# Side-chain swaps in a nanobody against the protease Prp

The starting design is a nanobody (VHH) modelled against the ribosomal processing cysteine protease Prp from Vallitalea.

Target sequence: MIAVNVFTSNEIINGFELSGHAGYSEYGKDIVCAALSVLTINAINSIENFTDDLYDCSTDEQIGYMSFKILDKVSDESHLLLKSMILGIESMIEEYGSDYITLDIKEV

Starting design: EVQLVESGGGVVQPGRSLRLSCAASGFFLMVHRMHWVRQAPGKGLEWIGNIGDDGNTEYNPSLKSLVTISRDDSTNTLYLQMNSLRAEDTAIYYCARPAIRGPGGELAYWGKGTLVTVSS

This is the structural model for those sequences.
């Protein structure tokens, strides 16, 4: 099970985190983990390369943890990139079912 | 699991107003265009309107003056305000969401509906 938490403030996405341990023993889990990683890393890379937003990103591969937070104002471009990432994750949940991924929104 | 649950229906007198709610779960309303559709007894589906993720609305021209669609992304809830209700507005009211992929405008996820009866 991989948990995706999306953080909002005043209906603006300002960050997200992923947590959960991916192993080779479960059918379909490696594919889901890889696809989720590509979606999230692409969003982070796009924000880094296309915007001037300040951000913090932390990873811990041993526990399957990643967090990303825009530290100040979220640009319109970054917000669109984060919405695009969420839409992709929802598409994965619709394709593979909710047994592998949970997706929640949290106000901060 | 994607779920849509409509509420707020019931018996209402002609000329009154009514606000319907649609609680969404299993997806974030904030990234989707959402629709309202109704079905009068023995009739086909009639599209009421939609609201985009940006808050922009489109309405069935025949209903435009009578209805308002709104959204509250912080509570993941869609709303339909109906005014000056008439007997012909008696119907089951559904909220619906398009598929993420596929032909444009195809509504893939539907609630079970809420019945509105306009009767004196």

All structures and binding effects here are computed, not measured. Numbering is sequential along each chain, with no antibody scheme.

In the binder's CDR1 loop, Phe28 lies against target Val6, Ile86, Leu103, Asp104 and Ile105, and its backbone hydrogen-bonds to target Glu90, as does binder His32. Binder Met30 and Val31 add nonpolar contacts. In CDR2, Asp53 pairs with target Lys83, while Arg97, Ile100 and Tyr109 of CDR3 gather around target Glu94. This design is the first running best, and every swap is in the binder.

## Val31Arg and Asp53Tyr

Do Val31Arg and Asp53Tyr raise predicted binding?

Prediction: They don't; they lower it sharply. Val31 rests on target Lys83 and Ile86, and Asp53 forms a salt bridge with that lysine. The variant has no reliable pose. Adding positive charge and removing negative charge beside a lysine is a plausible cause.

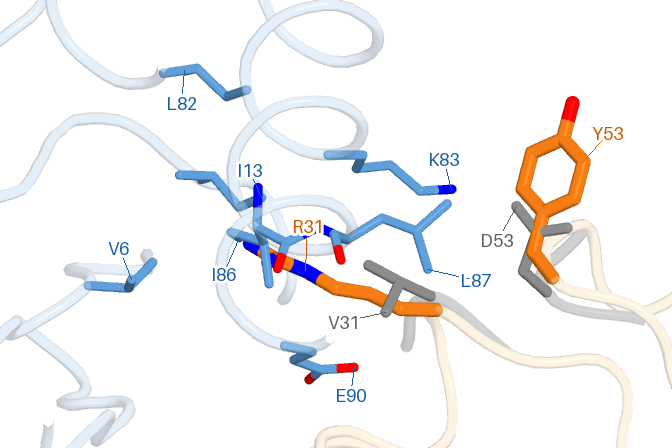
Val31Arg and Asp53Tyr overlaid on the earlier pose, with old side chains gray, new ones orange and target residues, including Lys83 and Ile86, blue. Here and below, any dashes link polar atoms that lie close in one sampled model; some don't hold up in repeat predictions, and the text doesn't count them.

## Arg97His

Where does Arg97His stand against the running best?

Prediction: Far behind. Arg97 forms a salt bridge with target Glu94, which the shorter, mostly neutral histidine is unlikely to reproduce. The variant cannot be placed confidently, however, so the cause remains uncertain.

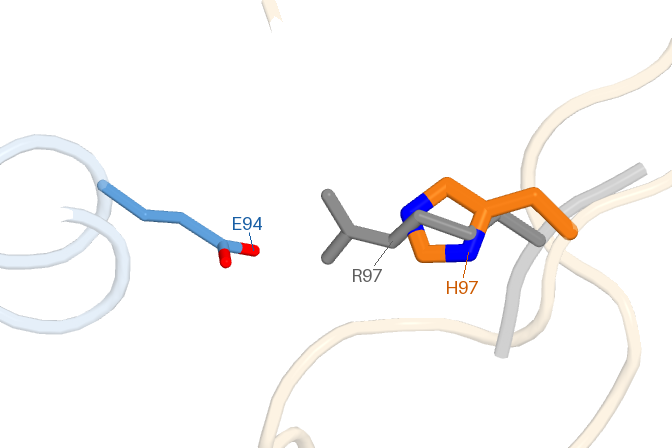
Arg97His with target Glu94.

## Val31Ile and Ile100Phe

Would Val31Ile with Ile100Phe be preferred over the running best?

Prediction: No, the running best is expected to bind better. Val31 touches target Lys83 and Ile86, and Ile100 fits against target Leu87, Glu90, Ser91 and Glu94. Larger side chains may crowd this helical surface, but no dependable pose shows it.

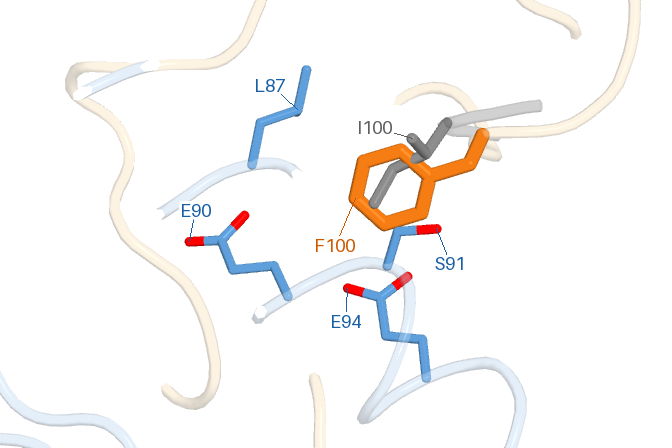
Ile100Phe with target Leu87, Glu90, Ser91 and Glu94.

## Phe27His and His32Arg

Do Phe27His and His32Arg strengthen modelled binding?

Prediction: They don't; they weaken it greatly. Phe27 only grazes target Glu90, whereas His32 hydrogen-bonds to it. Arginine might seem a natural partner for glutamate, yet the variant finds no convincing pose, and neither swap can be blamed separately.

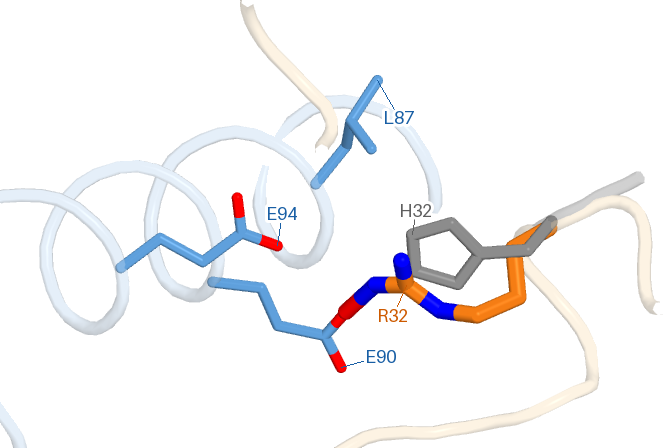
His32Arg with target Leu87, Glu90 and Glu94.

## Phe28Leu and Arg101Asn

How does Phe28Leu with Arg101Asn compare with the running best?

Prediction: It is far ahead. Leu28 keeps the backbone bond to target Glu90 and nestles against target Ile13, Ile86 and Ile105. Where Arg101 merely brushes target Ser91, Asn101 hydrogen-bonds to both Ser91 and Glu94, and binder Ile100 gains a backbone bond to that glutamate. The short amide appears to suit this helix, though the swaps are not separated here. Both carry forward.

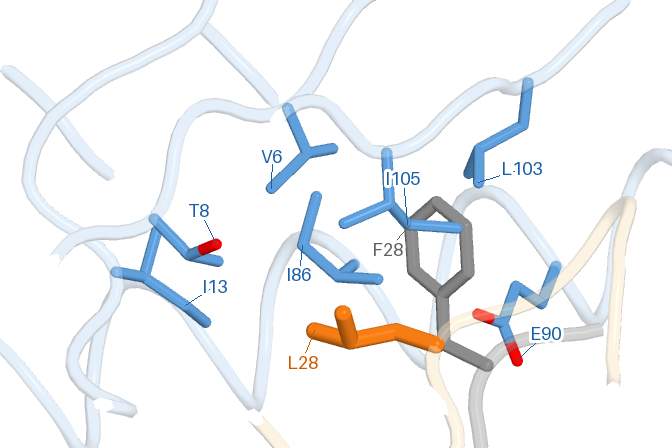
Phe28Leu with target Ile13, Ile86, Glu90 and Ile105.

## Asn101Phe

Would Asn101Phe be favored over the running best?

Prediction: No, its computed binding is much weaker. Phe101 leans on target Ser91 and retains the backbone bond to target Glu94, but its ring cannot make asparagine's side-chain hydrogen bonds. Packing seems a poor substitute.

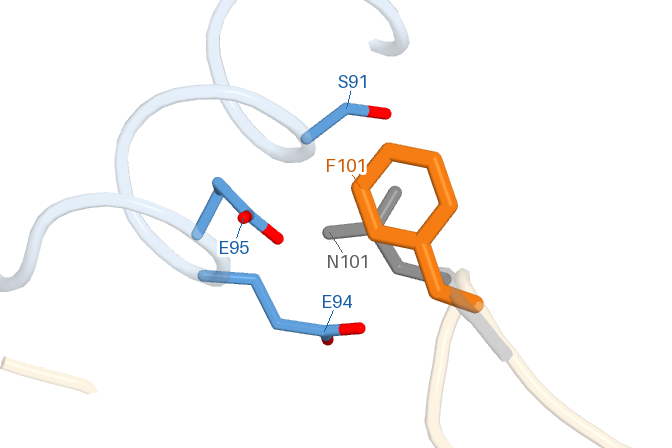
Asn101Phe with target Ser91, Glu94 and Glu95.

## Leu28Ser

Does Leu28Ser raise predicted binding?

Prediction: It doesn't; it lowers it. Ser28 still reaches target Glu90 and Ile105 but loses Ile13 and Ile86. A small polar side chain probably leaves this hydrophobic patch underfilled.

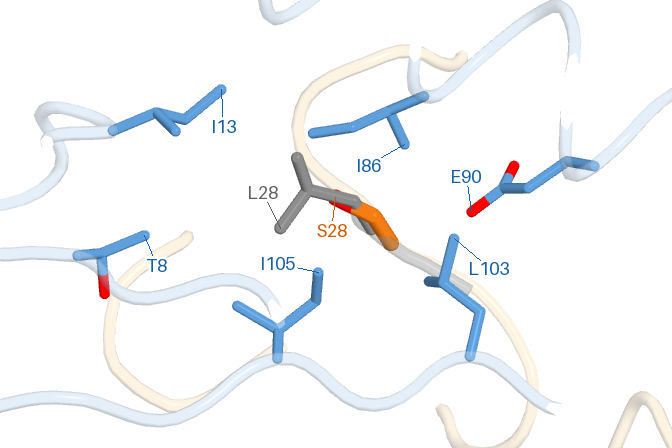
Leu28Ser with target Ile13, Ile86, Glu90 and Ile105.

## Gly26Arg and Leu28Tyr

Where does Gly26Arg with Leu28Tyr stand relative to the running best?

Prediction: About level. Gly26 skims target Leu103, while Arg26 makes no lasting contact. Tyr28 gives up target Ile13 and Ile86 to lie along Leu103, Asp104 and Ile105, adding hydrogen bonds there. Gains and losses may cancel, and neither swap is kept.

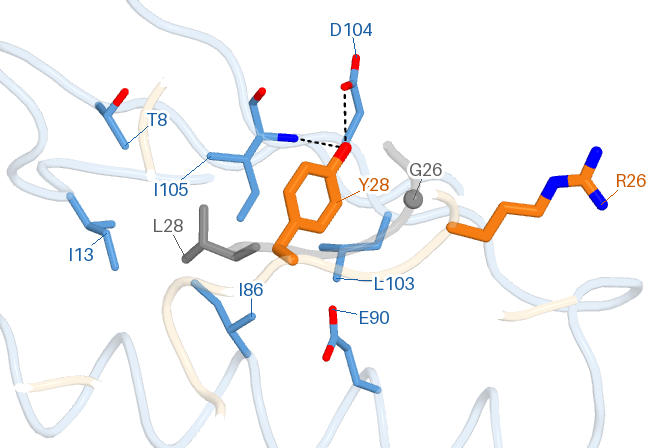
Leu28Tyr and Gly26Arg with target Leu103, Asp104 and Ile105.

## Leu28Trp and Asp53Glu

Would Leu28Trp with Asp53Glu be the better choice for engaging the target?

Prediction: No, the running best is modelled to bind far better. Trp28 keeps leucine's contacts and adds target Val6 and Thr8, but Glu53, despite its unchanged charge, loses the salt bridge to target Lys83. Either the longer acid or the bulky ring could be responsible.

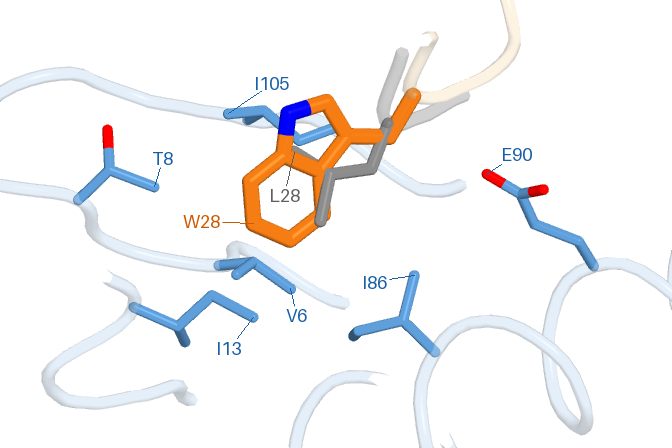
Leu28Trp with target Val6, Thr8, Ile13, Ile86 and Ile105.

## Gly52Ala and Asn101Gly

Do Gly52Ala and Asn101Gly improve computed binding?

Prediction: They don't; it falls steeply. Binder position 52 has no stable target contact either way. Gly101 loses asparagine's hold on target Ser91 and Glu94, and binder Ile100 loses its backbone bond to Glu94, making position 101 the likelier cause.

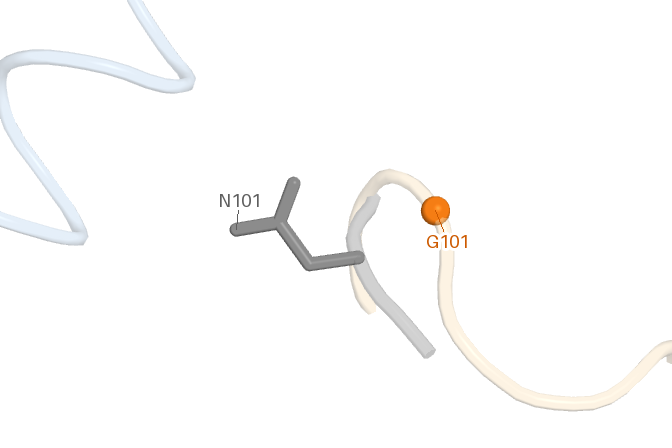
Asn101Gly, with the old binder overlaid on the new pose and no target residue near enough to draw.

## Asn101Asp and Tyr109Phe

How does Asn101Asp with Tyr109Phe compare with the running best?

Prediction: It is far behind. Asp101 still bonds to target Ser91 but loses Glu94 and brings negative charge near target Glu95. Phe109 touches target Glu94 without tyrosine's hydrogen bond. Repulsion and lost bonds may both contribute.

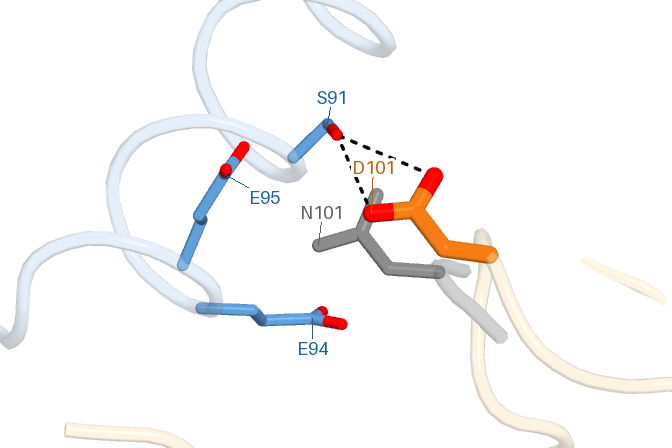
Asn101Asp with target Ser91, Glu94 and Glu95.

## Tyr109Asn

Would Tyr109Asn be preferred over the running best?

Prediction: No, it is expected to bind much less well. Tyr109 rests against target Glu94 and hydrogen-bonds to it, whereas Asn109 seems too short to reach. The backbone bond from binder Ile100 to that glutamate also disappears, suggesting a wider disturbance of CDR3.

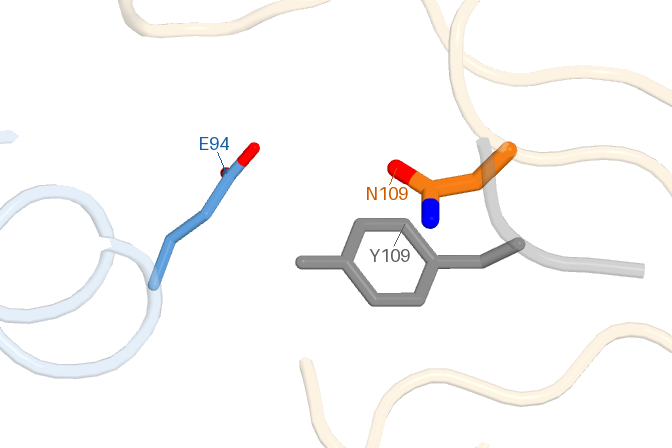
Tyr109Asn with target Glu94.

## Phe27Leu and Leu28Ile

Do Phe27Leu and Leu28Ile raise predicted binding?

Prediction: They do. Binder position 27 stays at the fringe. Ile28 trades target Ile13 for Val6 and Leu103 while keeping Ile86, Glu90 and Ile105, and binder Asn76 now meets target Ile105. Isoleucine's branching may fit the patch better, though its effect is not isolated. Both swaps carry forward.

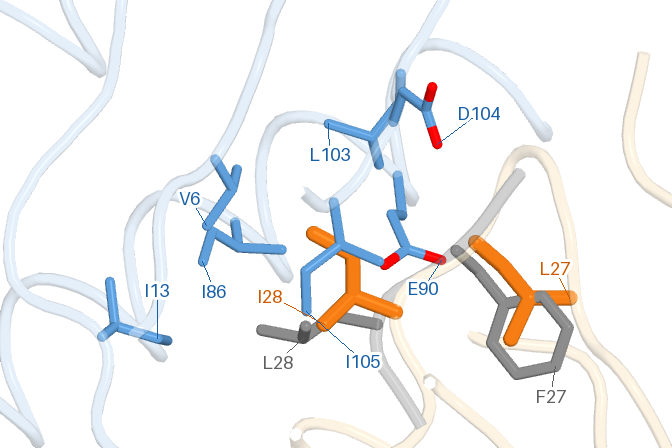
Leu28Ile and Phe27Leu with target Val6, Ile86, Leu103 and Ile105.

## Tyr109Val

Where does Tyr109Val stand against the running best?

Prediction: Roughly level, so tyrosine stays. In this running best, Tyr109 touches target Glu94 without a hydrogen bond, and Val109 loses only that touch. Unlike Tyr109Asn, this swap spares binder Ile100's backbone bond, which may explain the tolerance.

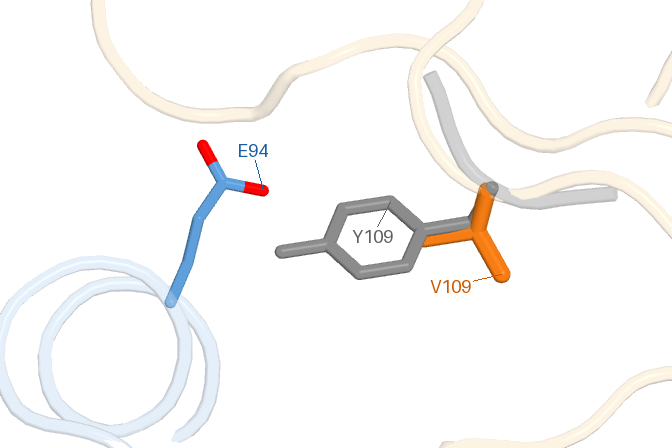
Tyr109Val with target Glu94.

## Asn101Thr and Tyr109Ile

Would Asn101Thr with Tyr109Ile be favored over the running best?

Prediction: No, modelled binding is far weaker. Thr101 bonds to target Glu94 but lets go of Ser91, and Ile109 loses contact with that glutamate. Since valine is tolerated at 109, losing the serine is the more likely cause.

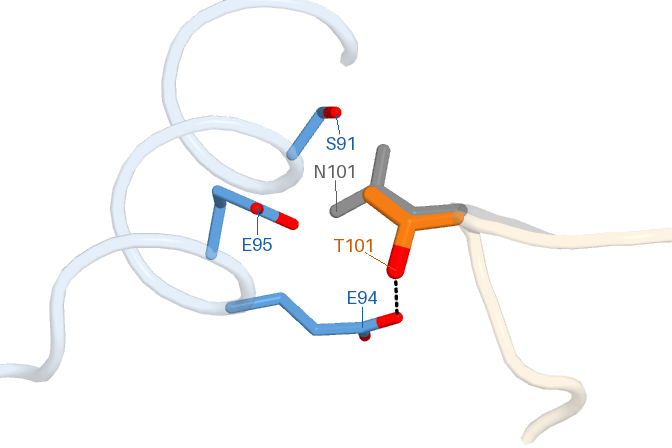
Asn101Thr with target Ser91, Glu94 and Glu95.

## Asn101Asp and Tyr109Phe alongside Leu27 and Ile28

Do Asn101Asp and Tyr109Phe raise computed binding in this newer background?

Prediction: They don't; they again lower it greatly. Asp101 keeps only its bond to the target Ser91 side chain, and binder positions 100, 101 and 109 all lose target Glu94. Aspartate resembles asparagine in shape but lacks its hydrogen-bond donor, which probably matters here.

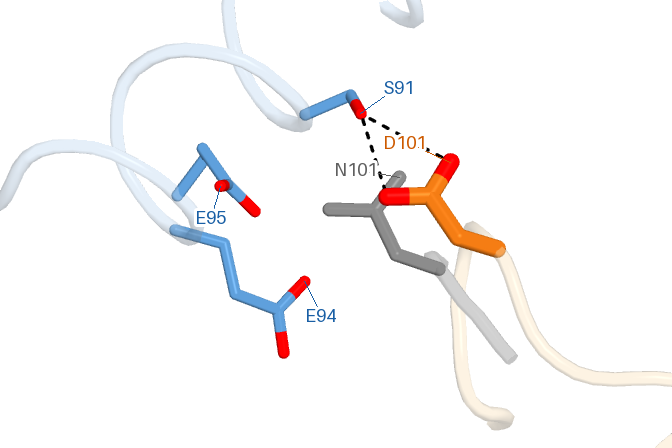
Asn101Asp with target Ser91, Glu94 and Glu95.

## Leu27Gln

How does Leu27Gln compare with the running best?

Prediction: It is ahead, and carries forward. Both side chains only graze target Glu90 and Leu103, and binder Arg97 loses its salt bridge to target Glu94. The contacts do not explain the gain.

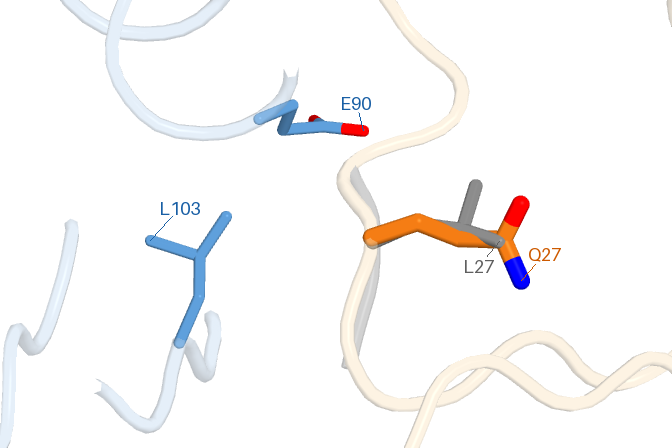
Leu27Gln with target Glu90 and Leu103.

## Ile100His

Would Ile100His be preferred over the running best?

Prediction: No, its expected binding is far weaker. His100 keeps isoleucine's contacts, and binder Arg97 regains its salt bridge. However, binder Asn101 loses packing and a hydrogen bond with target Ser91, and binder Asp73 loses a backbone bond to target Glu11. The ring may unsettle the neighboring asparagine.

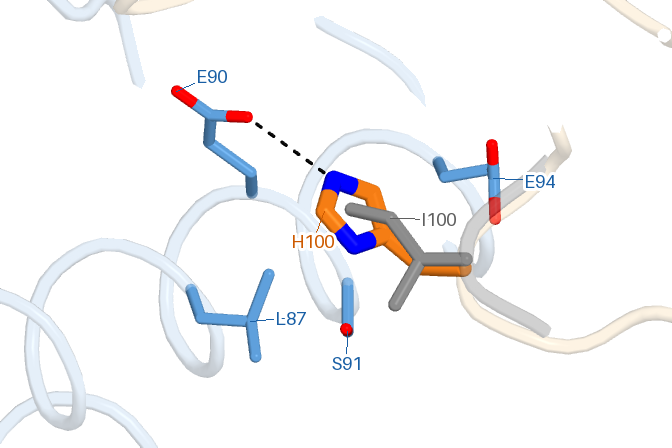
Ile100His with target Leu87, Glu90, Ser91 and Glu94.

## What the target wants

The best design overall carries Phe27Gln, Phe28Ile and Arg101Asn. It has a confidently modelled interface and is predicted to bind far better than the start.

Final design: EVQLVESGGGVVQPGRSLRLSCAASGQILMVHRMHWVRQAPGKGLEWIGNIGDDGNTEYNPSLKSLVTISRDDSTNTLYLQMNSLRAEDTAIYYCARPAINGPGGELAYWGKGTLVTVSS

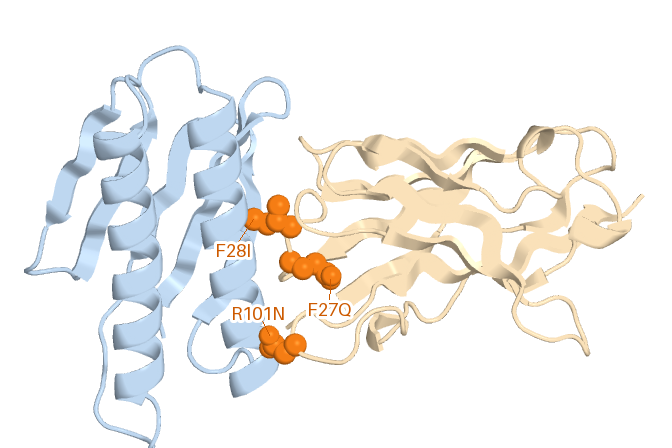
The final complex, with the target pale blue, the binder pale orange and side chains changed from the start as orange spheres.

The predictions favor a medium-sized aliphatic side chain at binder position 28, covering the hydrophobic patch around target Ile86 and Ile105. Against the helix bearing target Ser91 and Glu94, they favor isoleucine at 100 and, most consistently, asparagine at 101, whose neutral amide both donates and accepts hydrogen bonds. Glutamine is preferred to leucine at the peripheral position 27.

They also support keeping binder Val31, His32 and Asp53, although these change only in paired swaps. Arginine beats histidine at 97 even though its salt bridge appears dispensable, and position 109 accepts tyrosine or valine.

The choices to avoid, by these predictions, are serine at 28, rings at 100, asparagine at 109 and every tested alternative at 101, including an acid beside target Glu94 and Glu95.